# Antibody Fv variants against a MarR family regulator

The target is a MarR family transcriptional regulator from Pseudomonadota.

Target sequence: MDQFQQNSAGYLANHMARLFAAGLARRIQPLGLAPAQFMVLLELWHDDGRTQADLTAALDVEQATMANTLKRMERDGLIRREPSEEDRRARLIHLTDRARALEARAKAAAEMQNAQALAGLEEAERTAFTGLMRRVIANMQRG

Starting Fv, numbered sequentially along each chain: VH: QITLKESGPTLVKPTQTLTLTCTFSGFNMDTDFVMISWIRQPPGKALEWLALIGFFGETLNNPSLKSRLTVTKDTSKNQVVLTMTNMDPVDTATYYCARTTQGLTIDYWGQGTLVTVSS VL: DIQMTQSPSSLSTSVGDRVTITCRASQGVEKYVAWYQQKPGKAPKLLIYEASNLQSGVASRFSGSGSGTDFTFTISSLQPEDVATYFCQQNFLTPWTFGQGTKLEIK

Co-folded model of the target and the binder:
Amino acid sequence: MDQFQQNSAGYLANHMARLFAAGLARRIQPLGLAPAQFMVLLELWHDDGRTQADLTAALDVEQATMANTLKRMERDGLIRREPSEEDRRARLIHLTDRARALEARAKAAAEMQNAQALAGLEEAERTAFTGLMRRVIANMQRG
Amino acid sequence: QITLKESGPTLVKPTQTLTLTCTFSGFNMDTDFVMISWIRQPPGKALEWLALIGFFGETLNNPSLKSRLTVTKDTSKNQVVLTMTNMDPVDTATYYCARTTQGLTIDYWGQGTLVTVSS
Amino acid sequence: DIQMTQSPSSLSTSVGDRVTITCRASQGVEKYVAWYQQKPGKAPKLLIYEASNLQSGVASRFSGSGSGTDFTFTISSLQPEDVATYFCQQNFLTPWTFGQGTKLEIK
Repeated sequence: MDQFQQNSAGYLANHMARLFAAGLARRIQPLGLAPAQFMVLLELWHDDGRTQADLTAALDVEQATMANTLKRMERDGLIRREPSEEDRRARLIHLTDRARALEARAKAAAEMQNAQALAGLEEAERTAFTGLMRRVIANMQRG
Repeated sequence: QITLKESGPTLVKPTQTLTLTCTFSGFNMDTDFVMISWIRQPPGKALEWLALIGFFGETLNNPSLKSRLTVTKDTSKNQVVLTMTNMDPVDTATYYCARTTQGLTIDYWGQGTLVTVSS
Repeated sequence: DIQMTQSPSSLSTSVGDRVTITCRASQGVEKYVAWYQQKPGKAPKLLIYEASNLQSGVASRFSGSGSGTDFTFTISSLQPEDVATYFCQQNFLTPWTFGQGTKLEIK
């Protein structure tokens, strides 16, 4: 491994992101979920009845990517779309009962992935790691 | 040997806050990848699930009680704490903590502690 | 919330008899039903999980079956130590809910 790669936060973050995504995908695949769908579900489990624009902004993805993810989720029976009372041109994304039933098991799978990834780190180190990641994300969102 | 034990007051007055501690042994949440549930049973009535806390401290609460419940953990002490605000006589019950697998099976229960709410 | 309805509420039978207890969910819960035994003054004990899986250390006379809305718990040959109250529970959709219990006694 080149010294540049070992000292590059961007290179390491991209590699780590691929490994996190692969591990998550393996654990949630038995639930019929892909990682992109899980991220949308996390938003909706917290606050149901969101627009596509809201979800796009919350997850920092392109509109076309979100549209494709939502189309697959609707096909898979995870969401439904309803007209907004406040804006007749907007459609609200709501969880189905199927998606509601997945919450506890999907979150447990994600916690197991994170426990395995952070194995051997002390509690203070885990807290610092997630805190630093949040700060970096915030810096990049301003830029 | 896996054990869980609930401790805390057995009598509280209406409007007071109940704090119960679950102390467990024979496993650790972080190394065994298990969670803790709180369940109660009012006298003569069905068991009622209250909350689940995961090994990173994320919680799921029964929606009917969500604003009244707080669950926290201290992994270094093998303890989980339930706090329930604004107690009412209808909250009189035996309170259990229980180990919950990542498959969401409740596999080991504490002995329970009866909490009576009366003036 | 998903209501779990057990039948019967109580049962009195003889040592050696087959015992059957049923549980009906108010909506489909797939296989996510567990069965518990609770003796007077004791904590519940898990017997069956995911409808039909026998928990480790539990006697083979206990079994479970079903999926969707209708579930059955069976003791193939009742033993004196099986006197207890038995509960079903769904863990498909929060809040997880329990049946009201079936009190089993020996004649």

All structures and outcomes here come from computation, not from experiment.

## VH F55M and VL Y32E

VH Phe55 lies against target Glu111 and Ala115, with a backbone hydrogen bond to Glu111. VL Tyr32 rests on target Arg105. What's the verdict on VH F55M with VL Y32E?

Prediction: Unfavourable, with weaker binding expected. No reliable pose emerges, so contacts cannot explain the loss. The starting design remains the baseline.

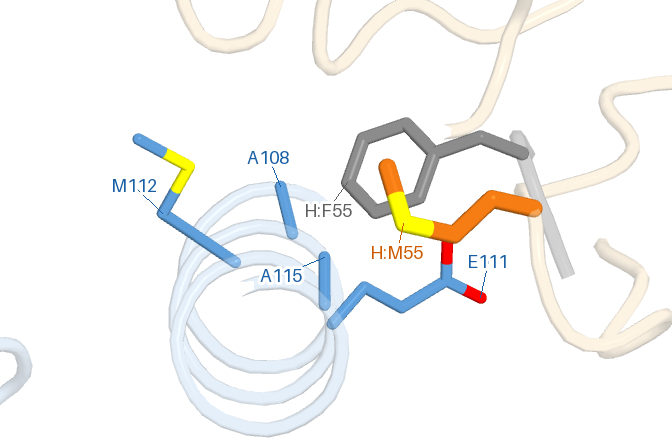
VH F55M near target Ala108, Glu111, Met112 and Ala115, with the old side chain gray, the new one orange and target residues blue. Each close-up shows one of several predicted models, with close polar atoms joined by dashes; the text follows the consensus of the predictions, so the two can differ.

## VH G54F and VL L93V

VH Gly54 grazes target Glu111, while VL Leu93 contacts target Arg100 and Ala101. Do VH G54F and VL L93V weaken or strengthen the grip?

Prediction: They strengthen the modelled grip, and this design becomes the baseline. VH Phe54 reaches target Ala104, and VL Val93 keeps the leucine's partners. The pose shifts: VH Phe56 trades target Asn114 for Lys107, and VH Phe55 loses its hydrogen bond and its contact with target Ala115. The new ring may fill empty space, though neither mutation is tested alone.

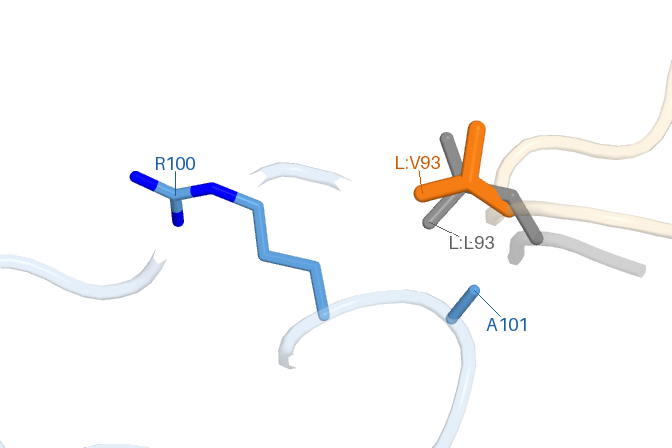
VL L93V beside target Arg100 and Ala101.

## VH F54K and VL F92I

VH Phe54 sits on target Ala104, and VL Phe92 on target Ala101. How do VH F54K and VL F92I affect complex formation?

Prediction: Complex formation is predicted to be disfavoured, so the baseline stays. The pose is uncertain, but removing aromatic cover from these small, nonpolar alanines is a plausible cost.

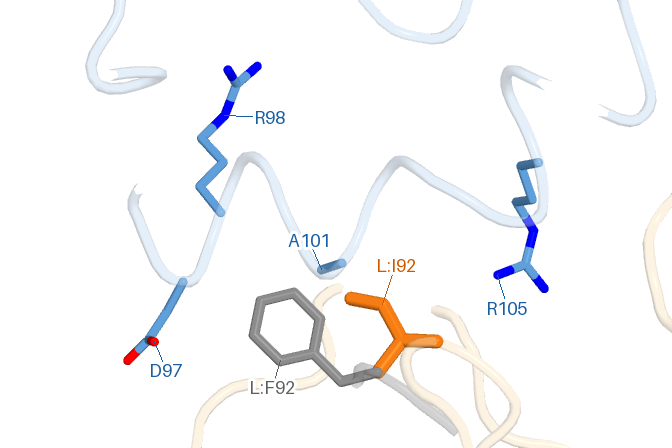
VL F92I near target Asp97, Arg98, Ala101 and Arg105.

## VH G103W and VL Q27H

VH Gly103 makes a backbone hydrogen bond to target Arg105, and VL Gln27 brushes target Asp97. Would adopting VH G103W with VL Q27H improve on the baseline?

Prediction: No, it is a lateral change and is not kept. VH Trp103 only skims target Arg105, without the hydrogen bond, and VL His27 has no lasting contact. The added bulk seems to find little to hold.

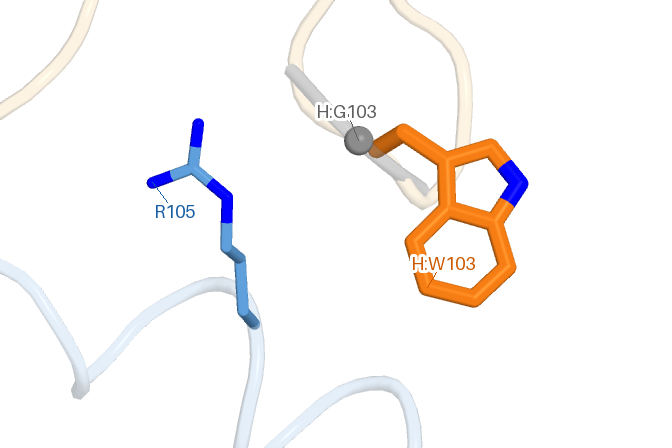
VH G103W beside target Arg105.

## VH F33L

VH Phe33, in CDR-H1, rests against target Met112 and Ala115. Is F33L expected to increase affinity?

Prediction: No, little change is expected, and the baseline keeps phenylalanine. Leucine touches the same residues, suggesting that this patch needs hydrophobic contact but not necessarily a ring.

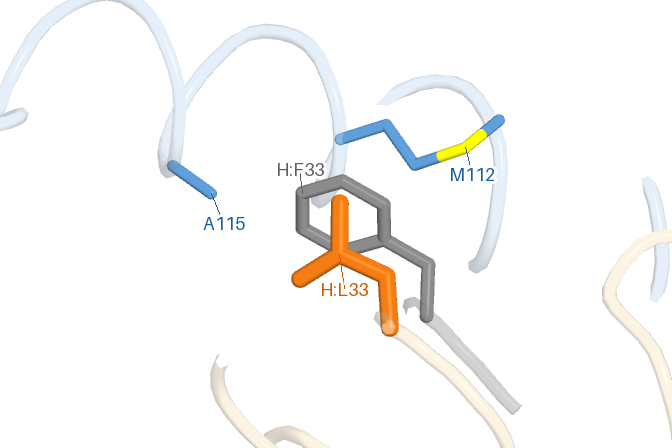
VH F33L beside target Met112 and Ala115.

## VH D30I and VL F92Y

VH Asp30 forms a salt bridge with target Arg126 in the starting design but has no stable partner in the baseline. VL Phe92 covers target Ala101. Would VH D30I with VL F92Y be preferred for engaging the target?

Prediction: Yes, this design is predicted to bind far better and becomes the baseline. VH Ile30 lightly touches target Ala115 and Arg126, and VL Tyr92 stays on target Ala101. VH Met35 gains target Ala108, VH Phe54 moves from target Ala104 to Lys107 and Ala108, and VH Phe56 leaves that lysine. This repacking may explain the gain, which cannot be assigned to either mutation.

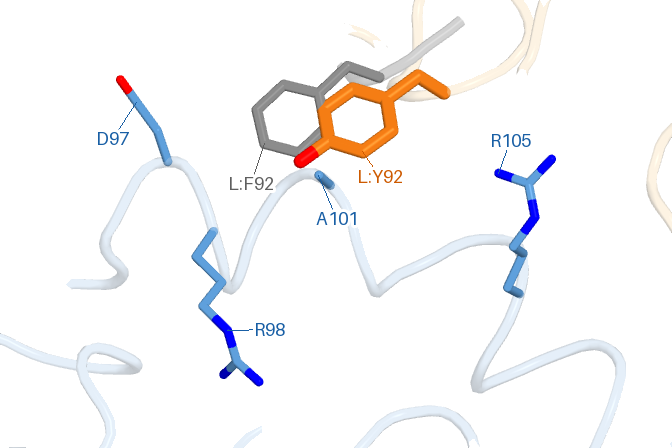
VL F92Y near target Asp97, Arg98, Ala101 and Arg105.

## VH E58Y and VH L104D

VH Glu58 lies along target Lys107 in a salt bridge, close to the like charge of target Glu111. VH Leu104 contacts target Ala104 and Arg105. What's the verdict on E58Y with L104D?

Prediction: Strongly unfavourable, with much weaker binding expected, so both are dropped. No dependable pose is found. Losing the salt bridge, putting a charge where leucine packs, or both could be responsible.

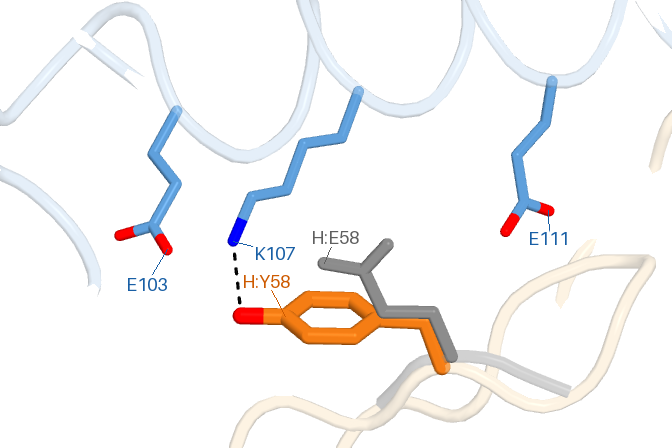
VH E58Y near target Glu103, Lys107 and Glu111.

## VH M35F

VH Met35, in CDR-H1, touches target Ala108. Does M35F loosen or tighten the binder's grip?

Prediction: It tightens the computed grip and joins the baseline. VH Phe35 meets the same alanine. Its larger, more rigid side chain probably fills the space over that small helix residue more snugly.

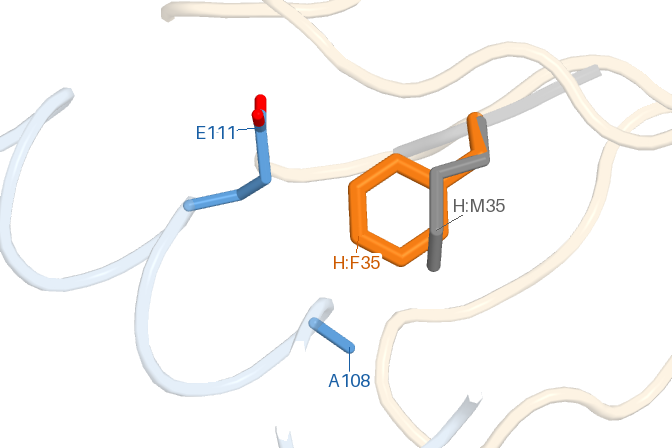
VH M35F near target Ala108 and Glu111.

## VH F54R

VH Phe54 now spans target Lys107, Ala108 and Glu111. What does F54R do to complex formation?

Prediction: Complex formation is predicted to be strongly disfavoured, and phenylalanine stays. VH Arg54 forms a salt bridge with target Glu111, but loses Ala108 and brings positive charge against Lys107. VH Leu60 also loses target Glu103. Repulsion and lost nonpolar packing likely outweigh the new bridge.

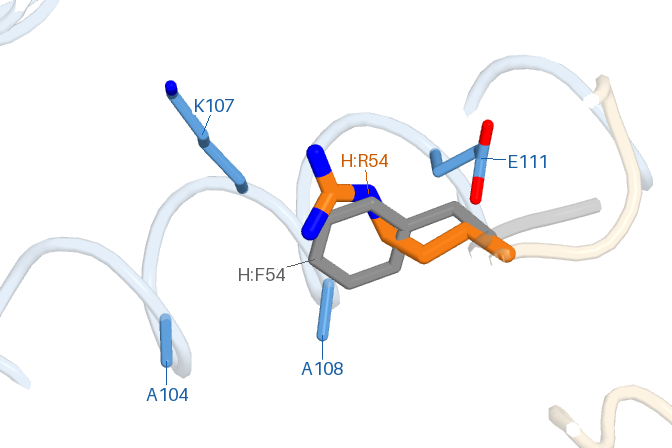
VH F54R near target Ala104, Lys107, Ala108 and Glu111.

## VH F55G and VH Q102K

VH Phe55 contacts target Glu111, Met112 and Ala115, and again has its backbone hydrogen bond to Glu111. VH Gln102 leans on target Met112. Would swapping the baseline for F55G with Q102K be an improvement?

Prediction: No, it is a sideways move, and the baseline holds. VH Gly55 keeps only the hydrogen bond, while VH Lys102 still meets target Met112. New packing of VH Ile30 on target Ala115 and VH Phe56 on target Leu118 may offset the missing ring.

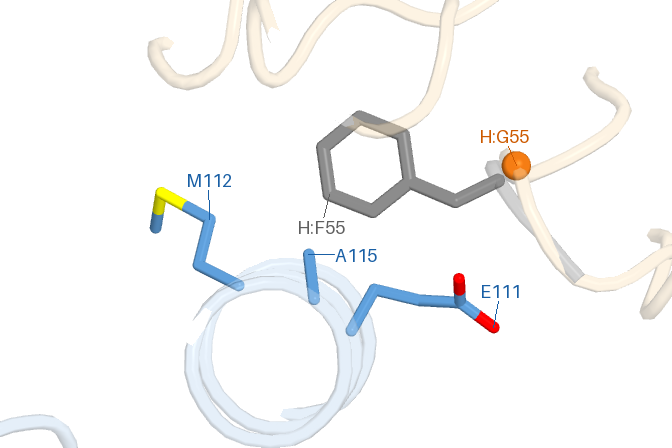
VH F55G near target Glu111, Met112 and Ala115.

## VH F33W

VH Phe33 now touches target Met112, Ala115 and Gln116. Is F33W expected to raise affinity?

Prediction: No, predicted affinity is about the same, and the mutation is set aside. Tryptophan contacts only target Met112. Phenylalanine, leucine and tryptophan all reach this methionine, which may be why they fare alike.

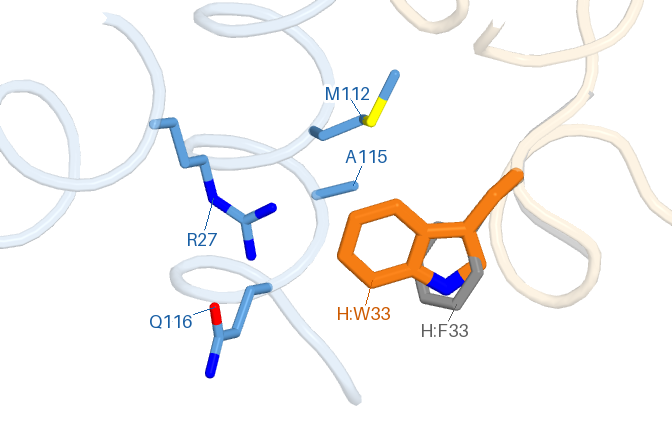
VH F33W near target Arg27, Met112, Ala115 and Gln116.

## VL Y32R and VL Y92K

VL Tyr32 lies against target Arg105, and VL Tyr92 against target Ala101. Would Y32R with Y92K be preferred over the baseline?

Prediction: No, the baseline is predicted to bind far better and is retained. The variant has no trustworthy pose. Replacing aromatic rings with positive charges near target Arg105 could both remove packing and add repulsion.

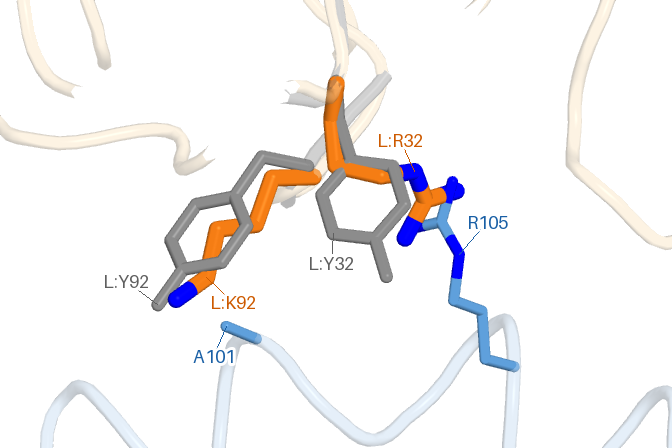
VL Y92K and Y32R, overlaid on the baseline's pose, with target Ala101 and Arg105.

## VL V93W and VL T94W

In CDR-L3, VL Val93 contacts target Ala101, and VL Thr94 just reaches target Ala104. What's the verdict on V93W with T94W?

Prediction: Unfavourable, with weaker modelled binding, so neither is kept. VL Trp93 touches target Asp97 and Ala101, but VL Trp94 finds no consistent partner. VL Trp96 gains target Ala104, while VH Gly103 loses its hydrogen bond to target Arg105. The bulky pair may disturb the fit, though the contacts give no clear cause.

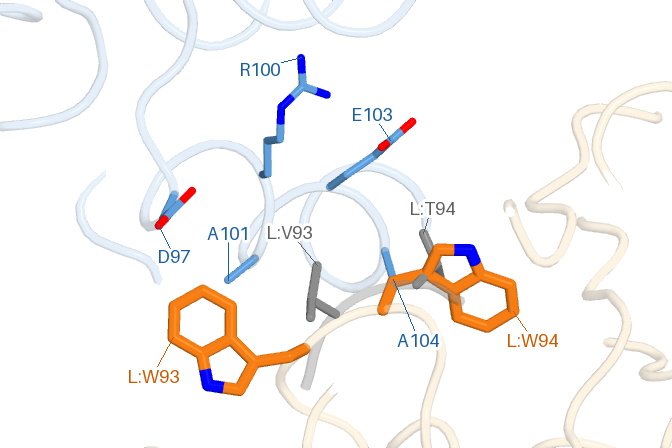
VL V93W and T94W near target Asp97, Arg100, Ala101, Glu103 and Ala104.

## VH G103L

VH Gly103, in CDR-H3, has a backbone hydrogen bond to target Arg105. Does G103L weaken or strengthen the grip?

Prediction: Neither, the computed grip is essentially unchanged, and glycine stays. Like tryptophan here, leucine gives up the bond for a glancing contact with that arginine, so the bond appears dispensable.

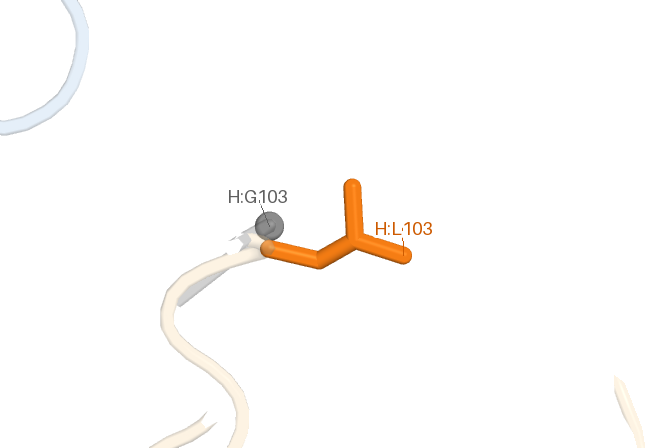
VH G103L, with no target residue near enough to draw.

## VH E58D

VH Glu58 packs against target Lys107 and pairs with its charge, while lying near target Glu111. How does E58D affect complex formation?

Prediction: It is predicted to leave complex formation about the same, and the baseline stands. The shorter aspartate keeps the salt bridge but loses both the packing and the close approach to target Glu111, effects that may cancel.

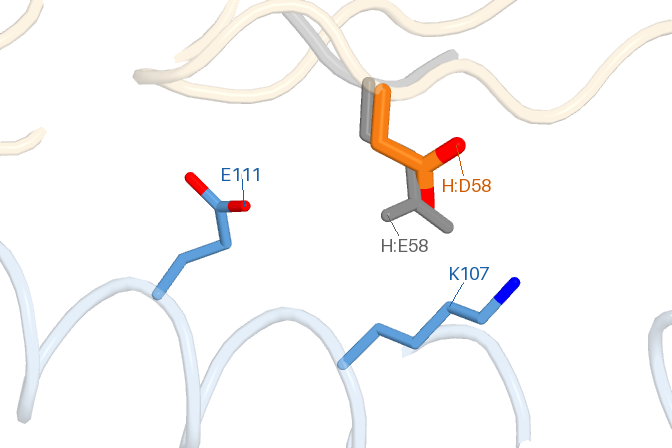
VH E58D near target Lys107 and Glu111.

## VH F35N and VH F56Y

VH Phe35 covers target Ala108. VH Phe56 contacts target Glu111, Asn114 and Ala115, with a backbone hydrogen bond to Glu111. Would switching to F35N with F56Y improve on the baseline?

Prediction: No, it is a large setback and is not adopted. VH Asn35 makes no sustained contact, and VH Tyr56 keeps only its packing on target Glu111. The pose shifts, moving VH Phe54 off target Lys107 and Glu111 and onto Ala104, and breaking the hydrogen bond of VH Phe55. Uncovering target Ala108 is a plausible cause, but the tyrosine may contribute.

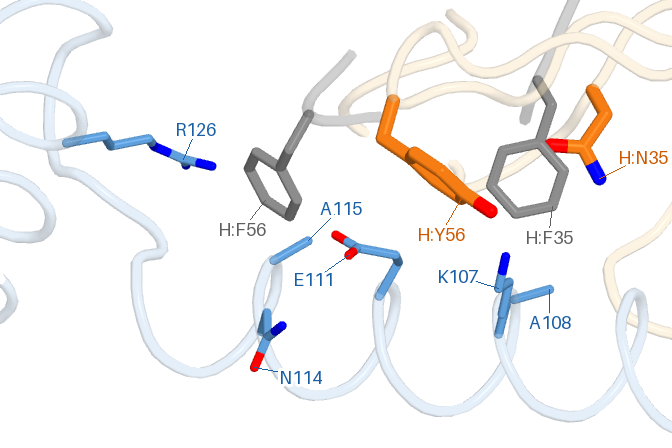
VH F56Y and F35N near target Lys107, Ala108, Glu111, Asn114, Ala115 and Arg126.

## Which design ranks highest?

The best design carries VH D30I, M35F and G54F with VL F92Y and L93V. It is predicted to bind far better than the start, and its interface is modelled with confidence.

Final sequence: VH: QITLKESGPTLVKPTQTLTLTCTFSGFNMITDFVFISWIRQPPGKALEWLALIFFFGETLNNPSLKSRLTVTKDTSKNQVVLTMTNMDPVDTATYYCARTTQGLTIDYWGQGTLVTVSS VL: DIQMTQSPSSLSTSVGDRVTITCRASQGVEKYVAWYQQKPGKAPKLLIYEASNLQSGVASRFSGSGSGTDFTFTISSLQPEDVATYFCQQNYVTPWTFGQGTKLEIK

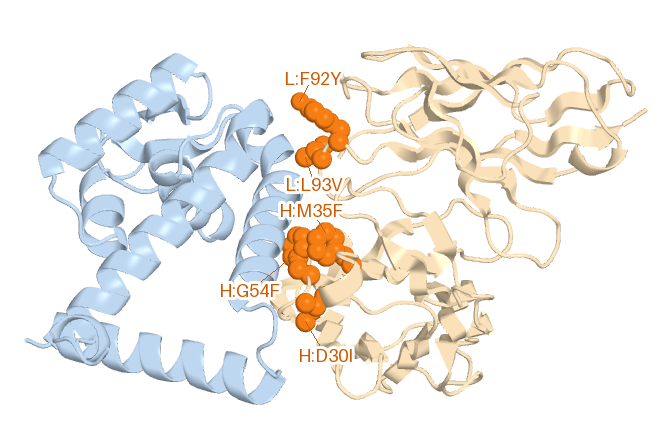
The whole final complex, with the target pale blue, the binder pale orange and side chains that differ from the start as orange spheres.

## What does this target want from a binder?

The predictions favour hydrophobic cover along the helix face from target Ala101 to Ala115. The clearest evidence, from single mutations, supports phenylalanine at VH 35 and VH 54, both over target Ala108.

Paired mutations suggest, less firmly, keeping VH Phe56 by target Glu111, VH Leu104 and VL Tyr32 by target Arg105, and VL Tyr92 and a compact VL Val93 by target Ala101. At VH 58, either acidic residue can pair with target Lys107. VH 33 accepts several hydrophobic side chains, and VH 55, 102 and 103 tolerate some change without gain.

The predictions argue against positive charge at VH 54, even when it makes a salt bridge. With the caution due to paired mutations, they also discourage charges at VL 32, VL 92 and VH 104, a small polar residue at VH 35, and adjacent tryptophans at VL 93 and 94.